Designing a minibinder for ribosomal RNA large subunit methyltransferase H

The target is ribosomal RNA large subunit methyltransferase H from Synechococcus sp. Its site combines helices and loops, with aromatic and aliphatic side chains lying among charged ones.

Target sequence: MALLQPARIRILAIGKLKRAWVAEGVAFYRKRLPGLEVVELKDSTPAKEAEAIRAARKPAERLVLLSEEGRQLSSVGLAELLGGWASERLALVIGGADGHDPTLKQQADVLLSLSELTFPHELARLMLVEQLYRASTILQGGPYHRS

The starting binder has 94 residues and cannot be placed reliably on the target.

Starting sequence: GKEILKKKFEKIIKRIVKKLVKIFGPEYEKILVEKLKELVEVLVKADDEDLEEIEKRVIEFVREKFEDKFDLEKMINIYIAVYLAFDKLEKDLQ

Structure prediction before any mutation:
């Protein structure tokens, strides 16, 4: 019942988008999620990336890491989860090529997985913004999602 | 050989179609099967190219075959599904 509030969501992503079609796709979904912030952080070792993520995270943000071993949710399940957090501020974190530092995983409120498959971090960013838009339309009752 | 590779691509295409039909609806199954089967022939001809060139061919193919029939959101989902299928195929071959 609660609507997604993209202005309360920040994506903390390691690395740059190198593929034009990925960047185009990310921009397409960001335009449909007004207020959504994406913070790009420098690609480095997992430990240094974790330090940068901690520094970029705002104190009240719920920390959600995208990780291969995280919970896999259906699009409806993800929408329900995000709807339950609609009044909260979220930091959704996409790690680099070598994954997340274990100490950062220990700090996370939730670990989520977007796919059974391992994929490059820039594709993970595209998948994340697509899933956020899909969750938004599910919560609004829009036609984008088909079960 | 090429016949074995073609059969592997066809199997992967069936998986892609199944996923996309679940997302787009059953009315899209026929056109997805038709157009993605054409991709198999493109990929068999390109199997000696590096992965970056193969990716470029796949993106060009998807744009050419689907752009005038599908909106951008569907195009992005097709790109994602195809990309993930090829990433898995590459890892399975190596």

Every structure and binding verdict here comes from computation, not experiment. Each variant is made from the best design so far, the incumbent, and compared with it. Residues belong to the binder unless marked as the target's.

1. What does L72E do in helix 4, where the leucine has no assignable partners? Predicted affinity increases, and the variant becomes the incumbent. The binder now has a defined pose, with E72 against target F28. Glutamate may rest its stem on the ring while its charged tip stays in water, which could suit a partly exposed spot.

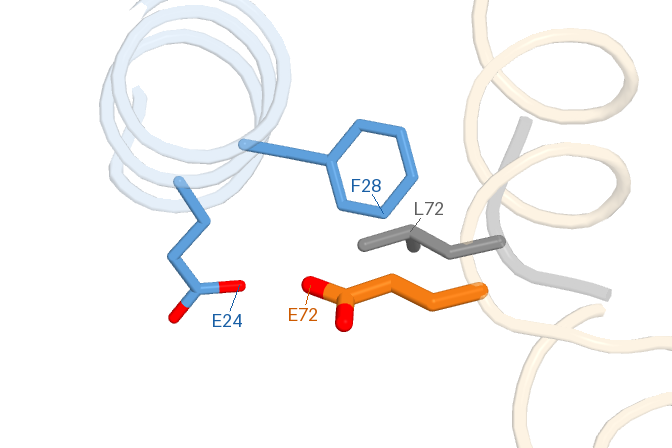
L72E near target E24 and F28, with the old side chain gray, the new one orange and target residues blue. Only one of the repeated predictions is pictured each time, with dashes for its possible hydrogen bonds; some don't hold up in repeat predictions, and the text doesn't count them.

2. Y83 in helix 4 touches target R19, W21, P120 and L123, so how does Y83M fare? It underperforms in silico and is dropped. Methionine keeps only target W21, probably because it covers less surface than the ring. Elsewhere, R63 loses its salt bridge to target E24, while E27 gains one to target R146 and I80 meets target M127.

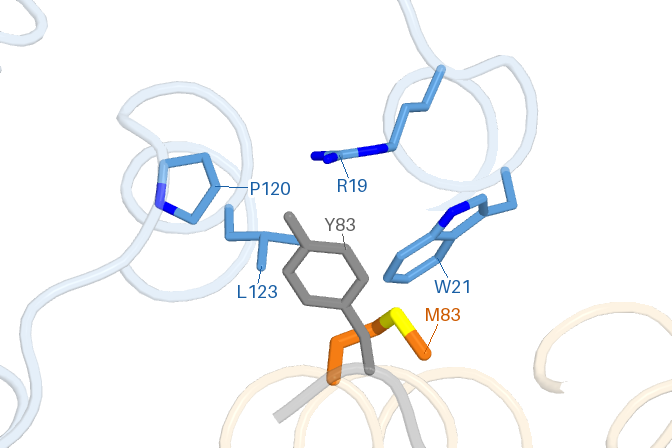
Y83M among target R19, W21, P120 and L123.

3. What happens when E27W, I76L and K88R come together? E27 grazes target R146, I76 nestles among target G25, F28, Y29 and L126, and K88 has no lasting partner. Computed binding goes down sharply, so the incumbent stays. No reliable pose remains. Altered branching at the enclosed position 76 is a plausible cause, but the three effects cannot be separated.

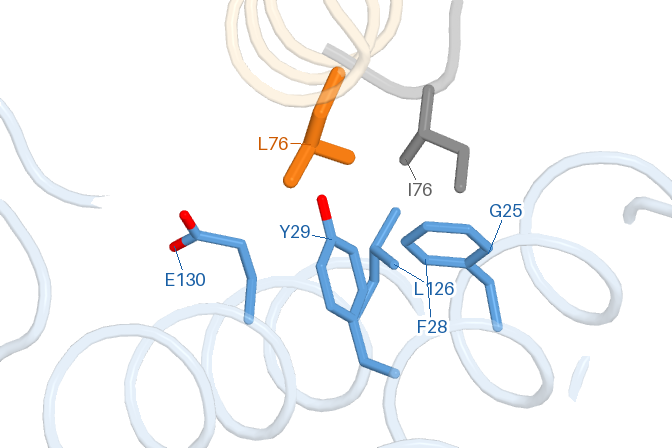
I76L with target G25, F28, Y29, L126 and E130.

4. How does a larger ring, Y83W, suit the tyrosine's place against target R19, W21, P120 and L123? The result is a large predicted loss, and tyrosine stays. The binder no longer docks convincingly, suggesting that tryptophan's bulk or shape fits this space poorly.

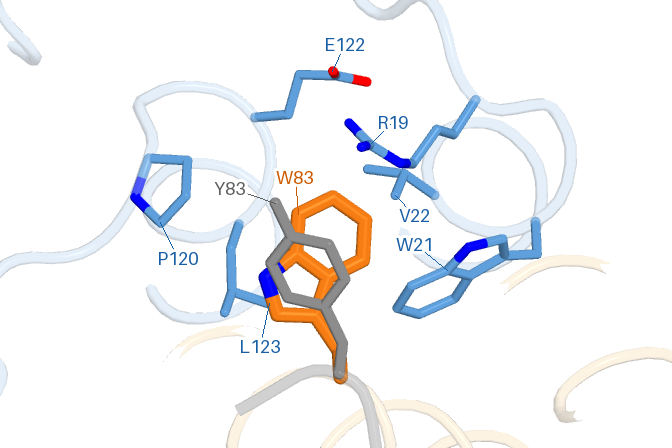
Y83W beside target R19, W21, V22, P120, E122 and L123.

5. What does R63P do in helix 3, where arginine forms a salt bridge with target E24? It is expected to reduce affinity greatly and is discarded. The binder's placement becomes uncertain. Proline removes the charge and lacks the backbone hydrogen used in helical bonding, so it may also distort the helix.

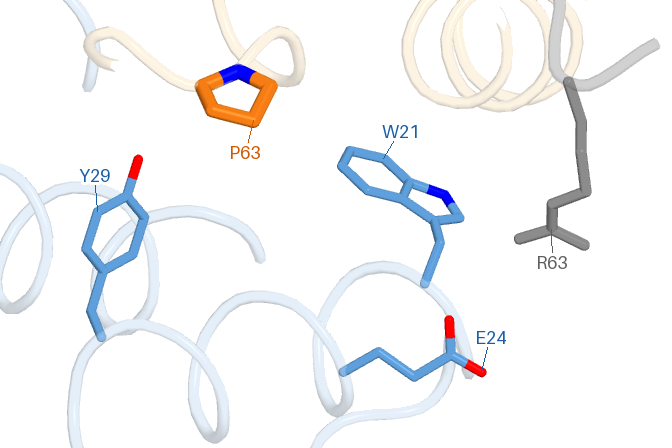
R63P overlaid on the earlier pose, near target W21, E24 and Y29.

6. How do E27Y, E55W and Y79L work as a set? E27 brushes target R146, E55 lies along target R19 and forms a salt bridge with it, and Y79 touches target W21. Predicted affinity decreases steeply, and none is kept. The model finds no dependable pose. Losing the charge pair or the aromatic contact could be responsible, though no swap is isolated.

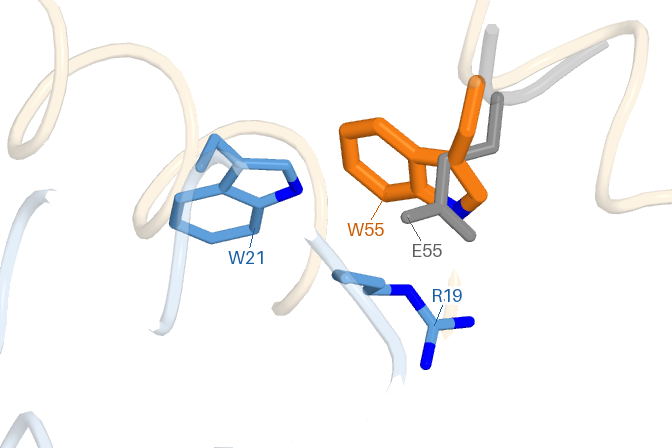
E55W overlaid on the earlier pose, beside target R19 and W21.

7. Does E52D matter, at a helix 3 position with no regular target partner? Computed binding is about level, and the incumbent remains. Aspartate also stays unengaged, though I80 picks up target M127. Shortening a side chain outside the interface while keeping its charge probably disturbs little.

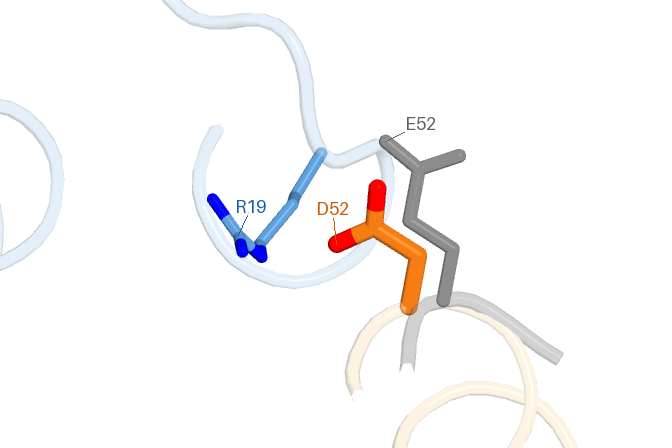
E52D with target R19.

8. What comes of E27Q, which neutralizes a helix 2 residue in faint contact with target R146? Predicted affinity is essentially unchanged, so glutamate stays. Glutamine makes no persistent contact, and I80 again reaches target M127. The charge at 27 seems to contribute little in this design.

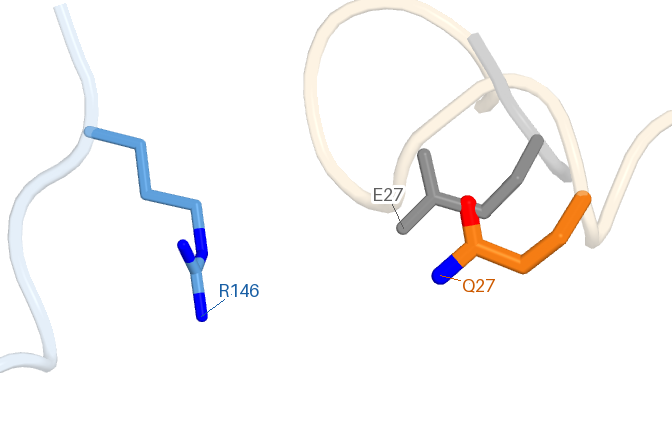
E27Q with target R146.

9. E73 in helix 4 lies against target F28 and Y144, so what does adding a ring through E73F do? The variant underperforms in silico and is set aside. It has no trustworthy pose. Aromatic neighbors do not guarantee room for another ring, and phenylalanine may crowd them.

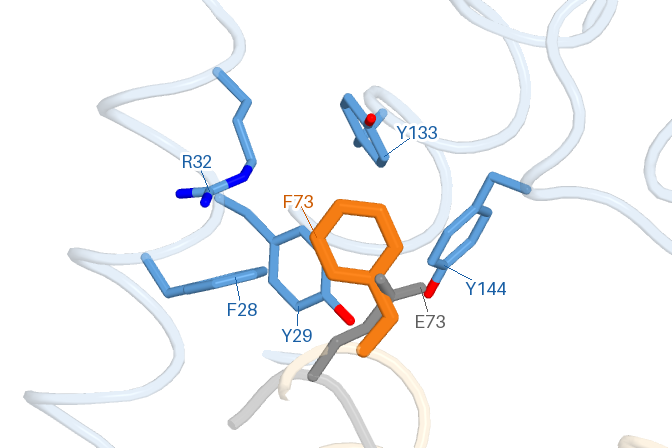
E73F among target F28, Y29, R32, Y133 and Y144.

10. What if two acids become amides, through E55Q and E72N? E55 pairs with target R19, and E72 rests on target F28. A large predicted loss follows, and both acids stay. The pose is no longer defined. Glutamine cannot form the salt bridge and asparagine has a shorter reach, so either or both could matter.

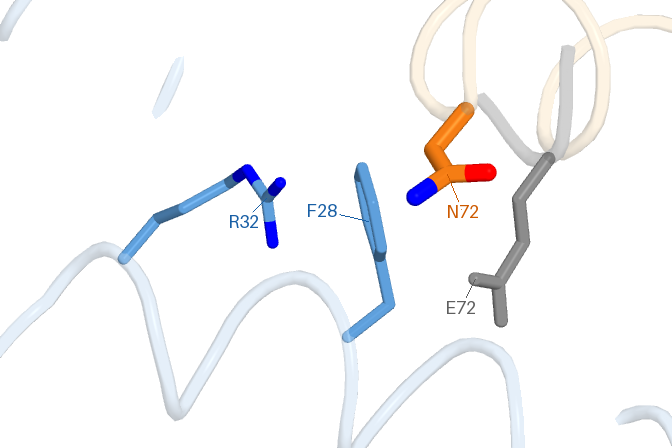
E72N near target F28 and R32.

11. What is the effect of K19Q in helix 1, where lysine makes no sustained contact with the target? Computed binding goes up, making this the new incumbent. Glutamine has no target partner either, so the contacts do not explain the gain.

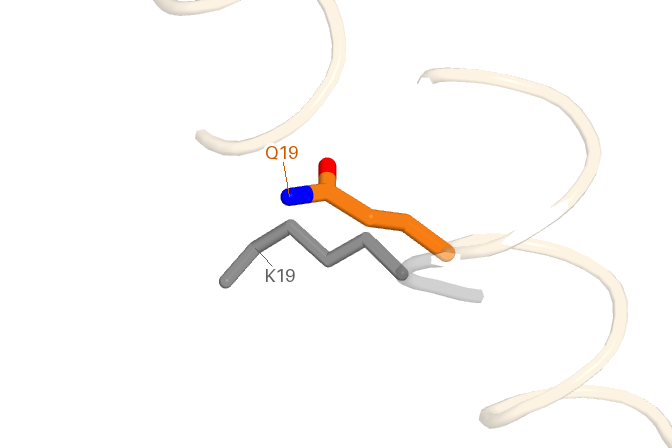
K19Q with the two binders overlaid and no target residue close enough to draw.

12. L84 in helix 4 sits against target P120 and L123, so what follows from trimming it with L84A? Predicted affinity decreases greatly, and the swap is rejected. Alanine holds neither contact, which likely leaves this hydrophobic patch poorly covered.

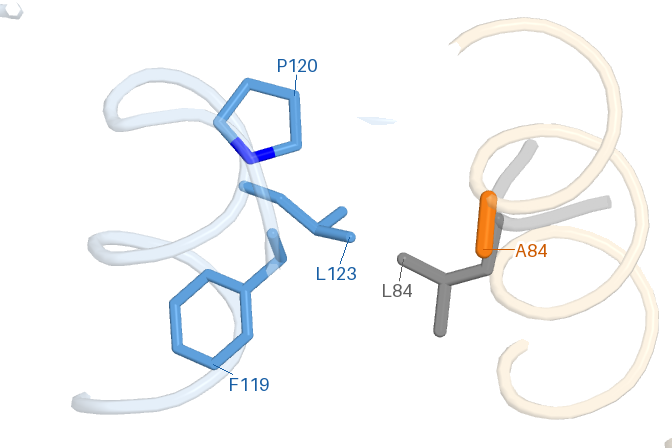
L84A beside target F119, P120 and L123.

13. How much does one carbon count in I59V, where the helix 3 isoleucine touches target W21? The variant underperforms badly in silico, and isoleucine stays. No convincing pose survives. Valine is similarly hydrophobic and branched, so the extra reach toward the tryptophan may be what matters.

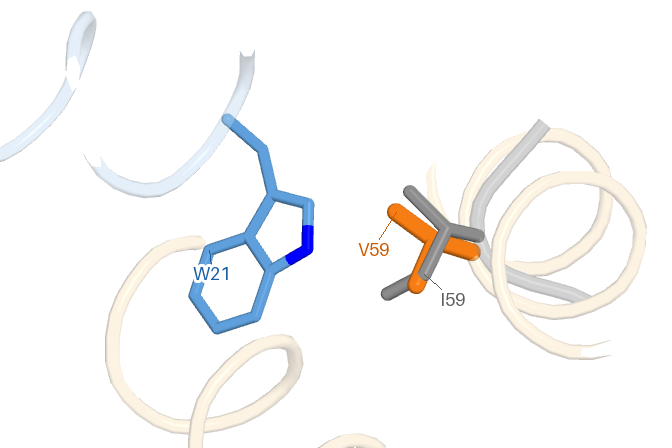
I59V with target W21.

14. What do E73P, Y83M and K88H achieve together? In the incumbent, E73 touches target F28 and Y144 and hydrogen-bonds to the latter, Y83 spans target R19, W21, P120 and L123, and K88 is unengaged. Computed binding goes far down, and the set is dropped. P73 still touches both rings but cannot make the hydrogen bond, M83 misses target P120, H88 finds no partner, and I80 gains target M127. Y83M may contribute, given its earlier showing, but the blame cannot be apportioned.

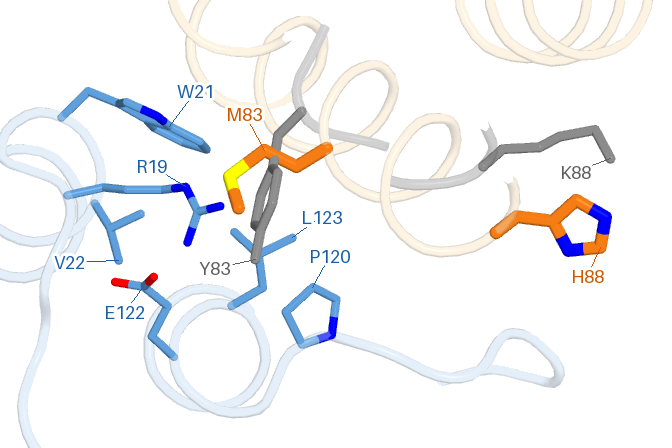
Y83M and K88H with target R19, W21, V22, P120, E122 and L123.

15. And what of combining Y83M, L84A and D87F? All three original residues touch target P120, with Y83 and L84 also on target L123, and Y83 on target R19 and W21. The result is a large predicted gain, and all three enter the incumbent. M83 lies on target W21, A84 just grazes target L123, and F87 covers target P120 and L123. The pose shifts: N77 hydrogen-bonds to target Y29 and Y144, I80 trades target W21 for target E130, and the R63 salt bridge and E73 hydrogen bond disappear. Since Y83M and L84A each lose alone, the new ring plausibly takes over the patch they vacate while they give it room. D87F is not tested alone, so credit belongs to the trio.

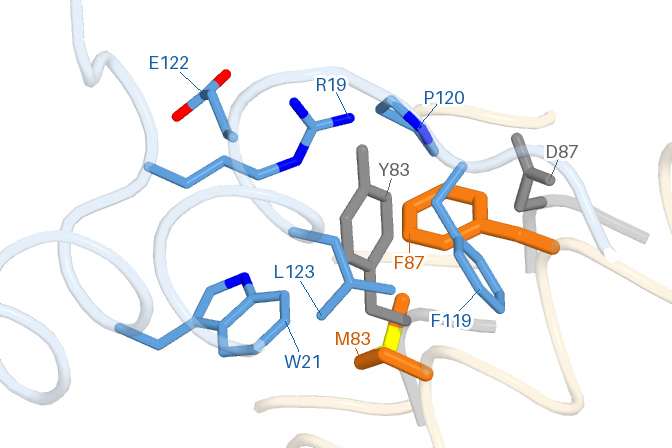
Y83M and D87F with target R19, W21, F119, P120, E122 and L123.

16. How does this arrangement respond to I76L and K91M? I76 contacts target G25, F28, Y29 and L126, while K91 skims target T118. The pair is expected to reduce affinity severely and is not kept. L76 loses target L126, M91 still only skims its neighbor, and N77 switches its hydrogen bond from target Y29 to target R134. Both variants containing I76L fare poorly, hinting that isoleucine's shape matters, although neither isolates it.

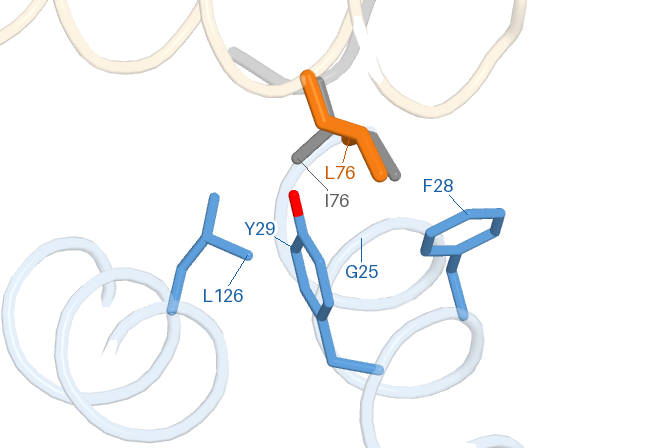
I76L among target G25, F28, Y29 and L126.

17. What happens when Y79K puts a charged chain where a helix 4 ring meets target W21? Predicted affinity holds roughly steady, and the incumbent keeps tyrosine. Lysine also lies against target W21, and E73 regains its hydrogen bond to target Y144. Lysine's long hydrocarbon stem may stand in for the ring.

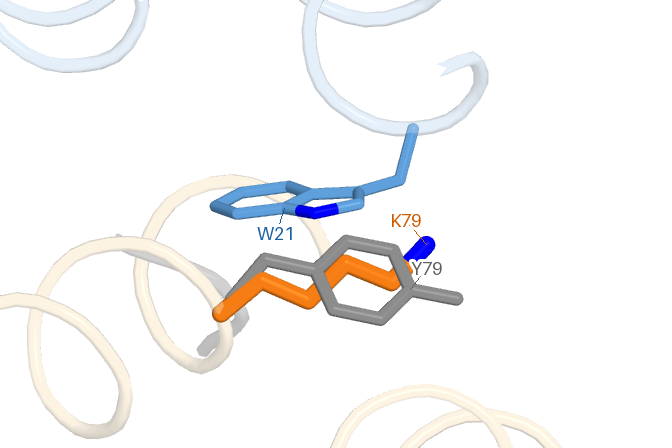
Y79K with target W21.

18. Where do E73P and F86I lead, given that E73 touches target F28 and Y144 and F86 has no stable target contact? The variant outperforms the incumbent in silico and replaces it. P73 keeps both aromatic neighbors, I86 remains off the interface, and N77 loses its hydrogen bond to target Y29. Compact proline may fit the rings and steady the early part of helix 4, or I86 may act within the binder. The contacts do not settle which.

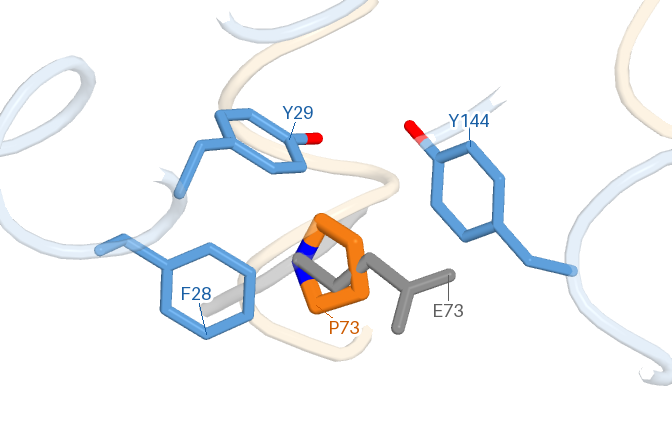
E73P beside target F28, Y29 and Y144.

This last incumbent is the best design overall, with predicted binding far above the start. It carries K19Q, L72E, E73P, Y83M, L84A, F86I and D87F.

Final sequence: GKEILKKKFEKIIKRIVKQLVKIFGPEYEKILVEKLKELVEVLVKADDEDLEEIEKRVIEFVREKFEDKFDEPKMINIYIAVMAAIFKLEKDLQ

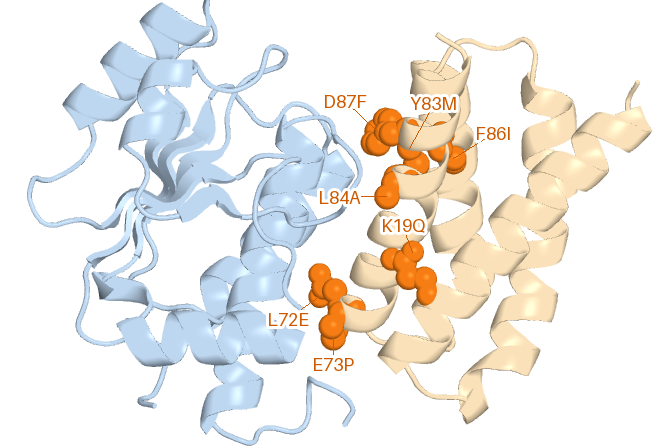
The final complex, with the target pale blue, the binder pale orange and side chains that differ from the start as orange spheres.

The predictions favor a binder that lays a closely fitted, mostly hydrophobic helix 4 across the site. I76 fits among target G25, F28, Y29 and L126, and I80 covers target L123, L126, M127 and E130. Around target F28, the favored design has glutamate at 72 and proline at 73, while the polar N77 hydrogen-bonds to target Y144. Target W21 is best served by isoleucine at 59 and long or aromatic side chains at 79 and 83. Target P120 and L123 call for hydrophobic cover, best supplied here by F87 together with M83 and a small A84. At the edges, the acids E55 and E27 pair with target R19 and R146, although the charge at 27 appears dispensable when tested.

The predictions disfavor shortening I59, placing phenylalanine at 73 or tryptophan at 83, putting proline at 63, and shrinking 83 or 84 without replacing the lost cover. Leucine at 76 and removal of the acids at 55 and 72 also look risky, though that evidence comes mostly from combined swaps. Neighboring positions are best judged together, because swaps that lower predicted affinity alone can belong to a set that raises it.